Student: The target is the signal recognition particle 19 kDa protein of Pyrococcus abyssi: MSKFVIWTSELDSRLSKKYGRVVPRNLAVERPSIEEIEEAAKSLGFKVLQVEREKLNPKLSGIDEDLRTYGRIIIESPYGKAKTLKIIAQKIRELRRRR

The starting antibody Fv, numbered sequentially along each chain, is: VH: EVQLVESGGGLVQPGGSLRLSCAASGFTFGDDQMNWVRQAPGKGLEWVGEIQSKDLKSTTHYAESVKGRFTISRDDSKNSLYLQMNSLKTEDTAVYYCARGLILFPLILPRNRKGPPWGQGTTVTVSS VL: DIVMTQTPLSLSVTPGQPASISCKSSQSLEFLLFFVKLNWVLQKPGQSPQRLIYEASNRFSGVPDRFSGSGSGTDFTLKISRVEAEDVGVYYCMQTLRDPTFGQGTKLEIK

The predicted pose of the binder on its target:
Amino acid sequence: MSKFVIWTSELDSRLSKKYGRVVPRNLAVERPSIEEIEEAAKSLGFKVLQVEREKLNPKLSGIDEDLRTYGRIIIESPYGKAKTLKIIAQKIRELRRRR
Amino acid sequence: EVQLVESGGGLVQPGGSLRLSCAASGFTFGDDQMNWVRQAPGKGLEWVGEIQSKDLKSTTHYAESVKGRFTISRDDSKNSLYLQMNSLKTEDTAVYYCARGLILFPLILPRNRKGPPWGQGTTVTVSS
Amino acid sequence: DIVMTQTPLSLSVTPGQPASISCKSSQSLEFLLFFVKLNWVLQKPGQSPQRLIYEASNRFSGVPDRFSGSGSGTDFTLKISRVEAEDVGVYYCMQTLRDPTFGQGTKLEIK
Repeated sequence: MSKFVIWTSELDSRLSKKYGRVVPRNLAVERPSIEEIEEAAKSLGFKVLQVEREKLNPKLSGIDEDLRTYGRIIIESPYGKAKTLKIIAQKIRELRRRR
Repeated sequence: EVQLVESGGGLVQPGGSLRLSCAASGFTFGDDQMNWVRQAPGKGLEWVGEIQSKDLKSTTHYAESVKGRFTISRDDSKNSLYLQMNSLKTEDTAVYYCARGLILFPLILPRNRKGPPWGQGTTVTVSS
Repeated sequence: DIVMTQTPLSLSVTPGQPASISCKSSQSLEFLLFFVKLNWVLQKPGQSPQRLIYEASNRFSGVPDRFSGSGSGTDFTLKISRVEAEDVGVYYCMQTLRDPTFGQGTKLEIK
């Protein structure tokens, strides 16, 4: 089990990798909320250790306000961070489809 | 020992209503995603709907064939799952099973993983 | 909905001989190359269904190792290496990538 931080910006298809996106754009989601990431993580069985809704990723400093996205979550996963992010992004897409 | 026991089936006319119950024992009911699955006479299995665990706010999803007519609920204090069926049609005639954890990812699979035999089910017959 | 198609629909096997059941889905059941959302379920005569295989190839606890699942993408197979009398029943594949759907079932009988 590995513990790591996930920022909303890391899954956000609106952002470039320079501004913190980690998930490839074609697998990312538009404007994911911290609530969506938390729900997805729980439904996948990842342990959610902490949710910090008002934190801003330092990589977003100086970005247009319209592109700012807040929040981070600390989770435990048996996978590496990059794989976990892709899994969470896919789950968010599924949850949005089911409404 | 894990057990799931369905009840409340019976004969009802088209347009009628019926409420099924599923009593659970031998596990921590509130932690599990639960499902209703049905089987029409001489036919295969058809998923009816789900209700999520308490941690996922017990959200529900339904097969298109029953959406708007059926409602799944749970009472975690009584270890019970319910299916309220309204506006029943002859096509709803089936044996109804409750089932634990059909929609799972590897991290939340039950660790003892021997799926209990579902109960014998409860029979719903919708006929004039 | 994802359509699941099983072949054959009926299978009659001499005890001790192998059996093989195919399941095809109308779309890939792979969730990012990491998960395959295909399961196998058995319903013995007069009994409720029970789960055999998850993630295409993993046996549930208590399932004999003569049962094996394989496949990926849209094509999946359940094999029984040596059929026993207790294996009689109807076998269903079930996908859980989206709202669950089942194959038509394959009835296994002993000759």

Tutor: Every structure and every effect on binding discussed here is predicted by computation, not measured.

Student: What happens with heavy Leu56→Tyr plus light Phe31→Asn, Leu32→Ala and Leu97→Lys?

Tutor: That variant ranks far worse than the start, which remains the current lead. Originally, heavy Leu56 rests against target Lys42 and Ser43, light Leu32 meets target Gln90, and light Phe31 grazes target Lys91 and Glu94. Light Leu97 has no stable contact. The variant cannot be placed reliably on the target, and no single swap can be blamed.

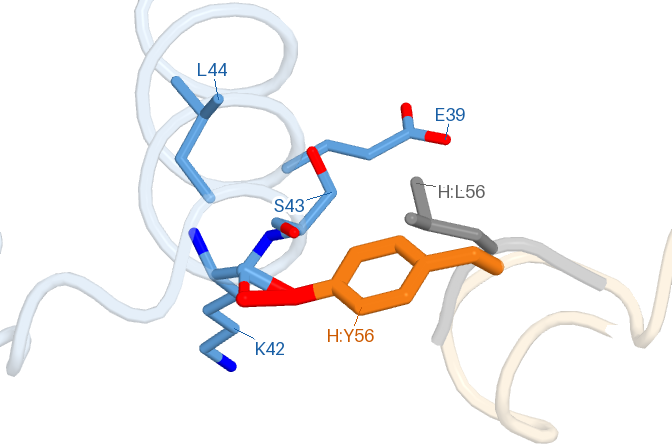
Heavy Leu56→Tyr near target Lys42 and Ser43, with the old binder overlaid on the new pose, the old side chain gray, the new one orange and target residues blue. Here and below, any dashes link polar atoms that lie close in one sampled model; the text goes by what most predictions agree on, which may be fewer bonds.

Student: What about light Phe34→Glu, Phe35→Tyr and Asp99→Glu?

Tutor: The ranking hardly moves, so we keep the start. Light Glu34 retains the phenylalanine's contacts with target Lys83 and Ile87 and adds a salt bridge to that lysine. Light Tyr35 hydrogen-bonds to target Tyr79, where phenylalanine lay against Tyr79 and Ile87. Light Glu99 newly pairs with target Arg97 and Arg98. Exposed charge pairs may gain little because they must give up interactions with water.

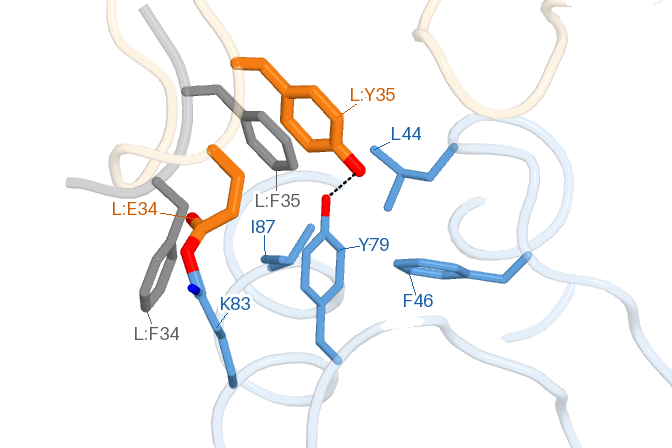
Light Phe34→Glu and Phe35→Tyr with target Tyr79, Lys83 and Ile87.

Student: And heavy Gln52→Glu and Pro116→Tyr with light Phe31→Leu and Arg98→Met?

Tutor: This is predicted to impair binding and is dropped. Of the original residues, only light Phe31 reaches the target, brushing Lys91 and Glu94. Without a trustworthy pose for the variant, the cause stays open.

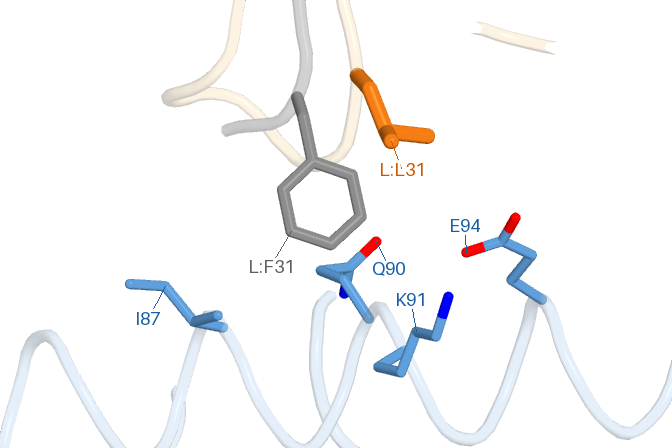
Light Phe31→Leu beside target Lys91 and Glu94.

Student: How do heavy Pro110→Leu and light Phe31→Tyr fare?

Tutor: They rank far better, making this the current lead. The pose shifts, and light Tyr31 lies against target Glu94 and hydrogen-bonds to it and to Lys91. Tyrosine keeps the ring and adds a hydroxyl that can both donate and accept hydrogen bonds, which plausibly suits this charged stretch of helix. However, heavy Leu110 also gains a faint contact with target Pro78, and light Leu32 reaches target Leu44, so neither swap gets sole credit.

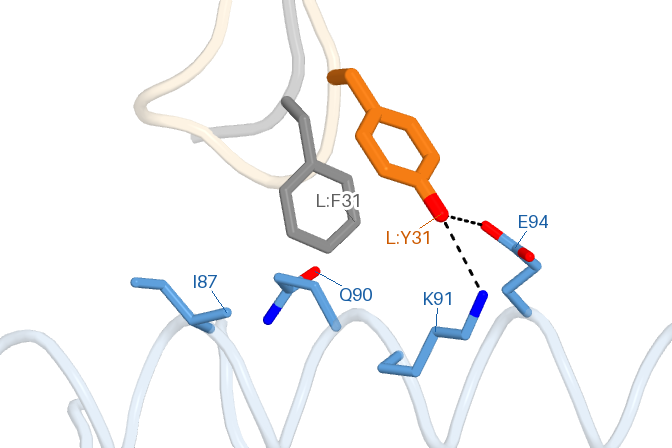
Light Phe31→Tyr with target Gln90, Lys91 and Glu94.

Student: What do heavy Phe105→Arg and Pro106→Ala do?

Tutor: They are predicted to improve binding slightly, and both carry forward. Heavy Arg105 keeps the phenylalanine's contact with target Leu44 and extends to Ser43. Heavy Ala106 settles against target Leu44, whereas proline only skimmed Tyr79. The loop may fit more closely around that leucine.

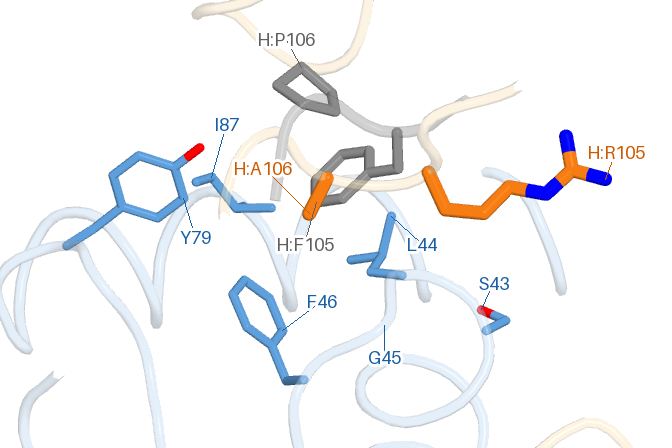
Heavy Phe105→Arg and Pro106→Ala with target Ser43, Leu44 and Tyr79.

Student: How about heavy Ile103→Asn and Leu109→Ile?

Tutor: The variant ranks about level with the current lead and is not adopted. Heavy position 103 makes no lasting contact either way. Heavy Ile109 gains contact with target Tyr79, and heavy Ile108 forms a backbone hydrogen bond with target Leu44. But heavy Arg111 approaches target Lys47, and repulsion between their positive charges may offset those gains.

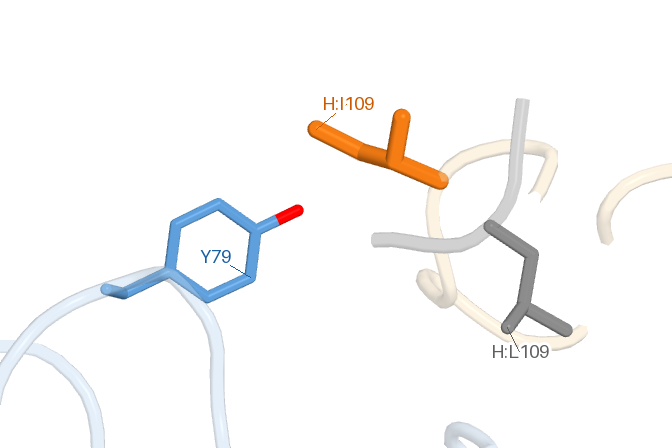
Heavy Leu109→Ile beside target Tyr79.

Student: What comes of heavy Gln52→Arg, Ile103→Asn and Leu104→Pro with light Phe60→Tyr?

Tutor: It ranks slightly better and becomes the current lead. Among the swapped residues, only heavy Arg52 reaches the target, lightly touching Ser43. Unchanged heavy Leu109 now sits against target Gly45 and Pro78, so the benefit may be indirect, through the shape of the heavy CDR3 loop.

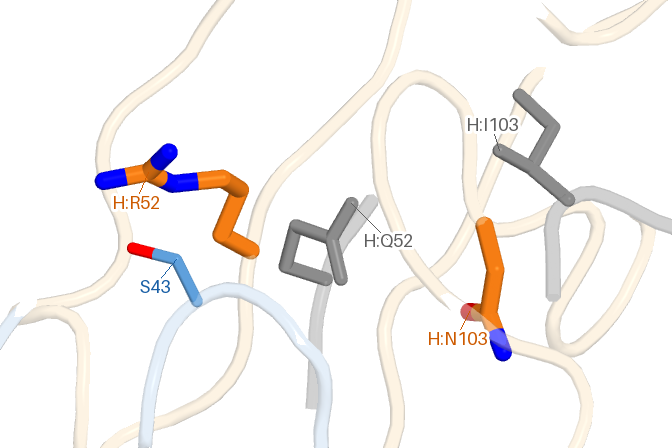
Heavy Gln52→Arg and Ile103→Asn with target Ser43.

Student: And heavy Arg105→Lys with light Leu32→Ser?

Tutor: That pair ranks far worse and is discarded. In the current lead, heavy Arg105 has a backbone hydrogen bond with target Lys91 and lies against Arg98, despite their like charges. Light Leu32 nestles among target Leu44, Gln90 and Lys91. A small, polar serine would probably fill that space poorly, but the variant gives no dependable pose to check.

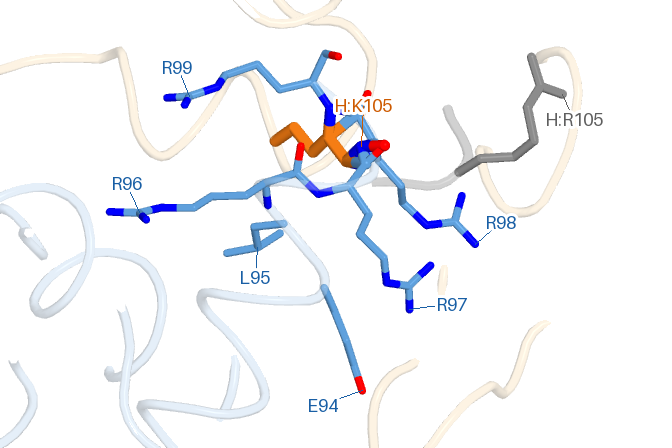
Heavy Arg105→Lys near target Glu94 and Arg98, with the old binder overlaid on the new pose.

Student: What about heavy Leu107→Phe, Leu110→Pro and Gly115→Ala?

Tutor: They are predicted to impair binding greatly, so the current lead stands. Heavy Leu107 fits against target Leu44 and Phe46, with a hydrogen bond between its backbone and Leu44's. Phenylalanine loses that bond and only skims the patch, perhaps because its rigid ring is too bulky. Heavy positions 110 and 115 have no stable contact before or after, though those swaps could reshape the loop.

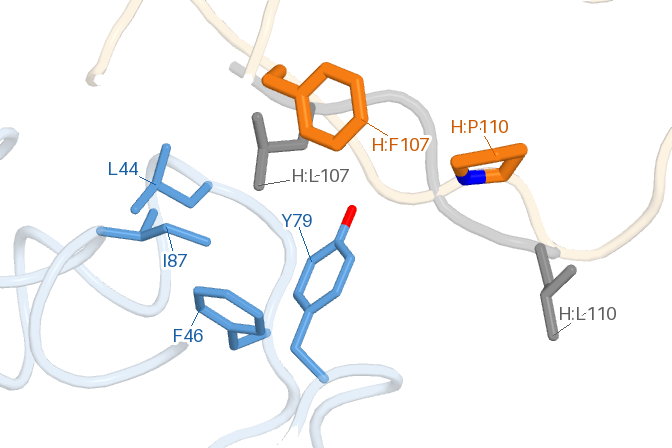
Heavy Leu107→Phe and Leu110→Pro with target Leu44, Phe46 and Tyr79.

Student: How does heavy Arg105→Lys do alongside light Leu33→Gly and Val36→Ile?

Tutor: It probably ranks worse, and is not kept. Heavy Lys105 forms a salt bridge with target Glu94 but loses the bond to Lys91. Light Gly33, having no side chain, gives up leucine's contacts with target Leu27 and Gln90, and light Leu32 leaves target Leu44. Light position 36 stays out of steady contact.

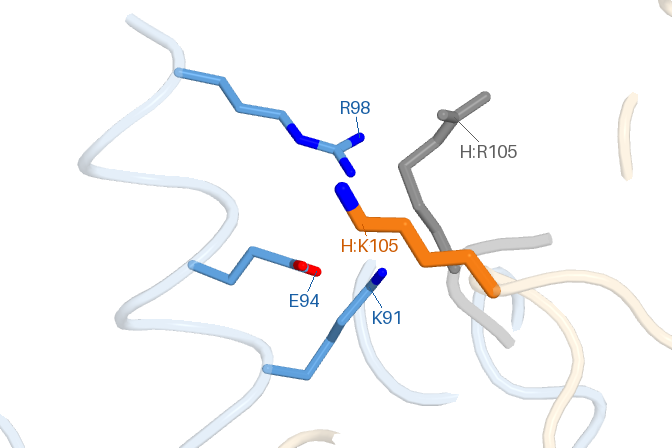
Heavy Arg105→Lys with target Lys91, Glu94 and Arg98.

Student: And just heavy Arg105→Lys and light Leu33→Gly?

Tutor: This ranks worse, leaving the current lead in place. The pose shifts, with the same salt bridge gained and the same light-chain contacts lost, and heavy Leu109 comes away from target Gly45 and Pro78. The charge pair apparently cannot repay the lost packing, although the two swaps' effects remain entangled.

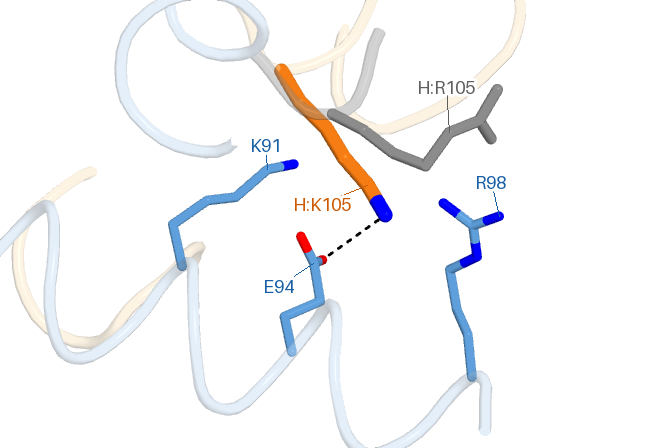
Heavy Arg105→Lys in this variant, beside target Lys91, Glu94 and Arg98.

Student: What happens with heavy Arg105→Trp and light Phe35→Tyr?

Tutor: A large impairment of binding is predicted, and neither swap is retained. No reliable pose shows what replaces the arginine's contacts with target Lys91 and Arg98, or the phenylalanine's with Tyr79 and Ile87. Light Tyr35 appeared earlier in a neutral variant, which casts suspicion on the bulky tryptophan, though the background differs.

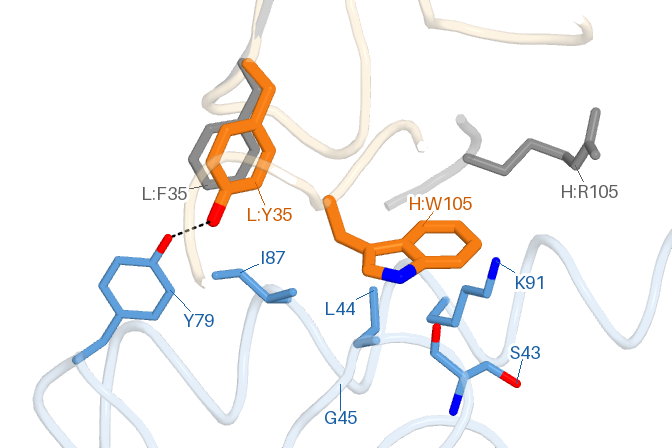
Heavy Arg105→Trp and light Phe35→Tyr near target Leu44, Tyr79 and Ile87, with the old binder overlaid on the new pose.

Student: How about heavy Asp55→Tyr and light Phe35→Met?

Tutor: The variant ranks far worse and is set aside. Heavy Asp55 lightly touches target Lys42; tyrosine loses that contact and the complementary charge, and heavy Leu56 also leaves the lysine. Light Met35 still meets target Tyr79 but no longer Ile87, suggesting that a flat ring spans those two better. Either loss could matter.

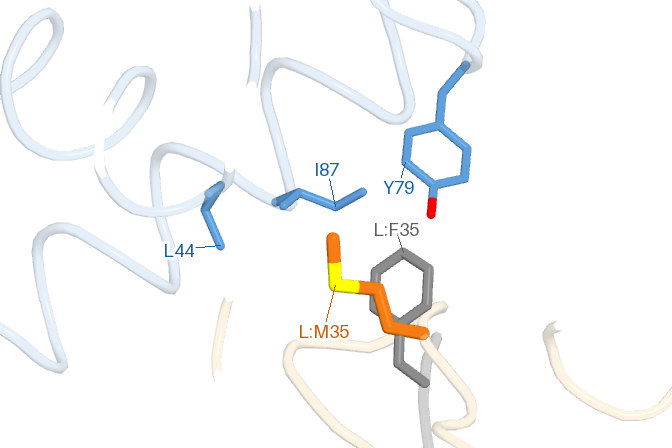
Light Phe35→Met with target Leu44, Tyr79 and Ile87.

Student: What do heavy Ile108→Gln and Leu109→Ile with light Leu97→Val do?

Tutor: They rank slightly better and are kept. Heavy Gln108 loses isoleucine's faint contact with target Tyr79, while heavy Ile109 preserves leucine's contacts with target Gly45, Phe46 and Pro78. Light position 97 has no lasting contact either way. Heavy Arg111 newly rests against target Met1, which may help, but the swapped residues' own contacts do not explain the gain.

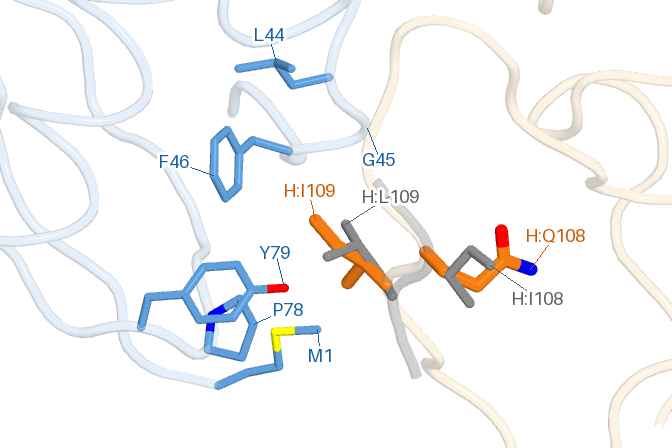
Heavy Leu109→Ile and Ile108→Gln with target Met1, Gly45, Phe46, Pro78 and Tyr79.

Student: Which design comes out best overall?

Tutor: That last variant, which ranks far better than the start and has a confidently predicted interface. It carries heavy Arg52, Asn103, Pro104, Arg105, Ala106, Gln108, Ile109 and Leu110, with light Tyr31, Tyr60 and Val97.

Its sequence is: VH: EVQLVESGGGLVQPGGSLRLSCAASGFTFGDDQMNWVRQAPGKGLEWVGEIRSKDLKSTTHYAESVKGRFTISRDDSKNSLYLQMNSLKTEDTAVYYCARGLNPRALQILRNRKGPPWGQGTTVTVSS VL: DIVMTQTPLSLSVTPGQPASISCKSSQSLEYLLFFVKLNWVLQKPGQSPQRLIYEASNRYSGVPDRFSGSGSGTDFTLKISRVEAEDVGVYYCMQTVRDPTFGQGTKLEIK

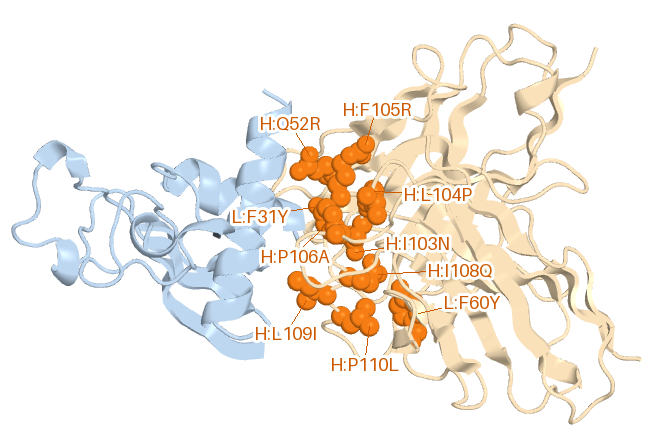
The whole final complex, with the target pale blue, the binder pale orange and side chains that differ from the start as orange spheres.

Student: So what does this target want from a binder?

Tutor: The predictions favor close hydrophobic packing from two loops, supported by hydrogen bonds. In light CDR1, they favor tyrosine at 31, bonding to target Lys91 and Glu94. Beside it, leucines at light 32 and 33 cover target Leu27, Leu44 and Gln90, while phenylalanines at light 34 and 35 cover target Tyr79, Lys83 and Ile87. Glutamate at light 34 with tyrosine at 35 is tolerated in one combination, without benefit.

In heavy CDR3, they favor arginine at 105, a small alanine at 106, leucine at 107 with its backbone bond to target Leu44, and a branched aliphatic residue at 109 against target Gly45, Phe46 and Pro78. Around these, heavy Arg111 meets target Met1 and Gly45, heavy Arg52 hydrogen-bonds to target Ser43, and heavy Leu56 covers target Lys42 and Ser43.

The predictions disfavor variants that shrink light 32 or 33, put methionine at light 35, replace heavy Arg105 with lysine or tryptophan, or put aromatic rings at heavy 55, 56 or 107. Those swaps all come in combinations, so each warning is an inference. No variant with a new salt bridge ranks better, so the predictions favor preserving the packing over adding charge pairs.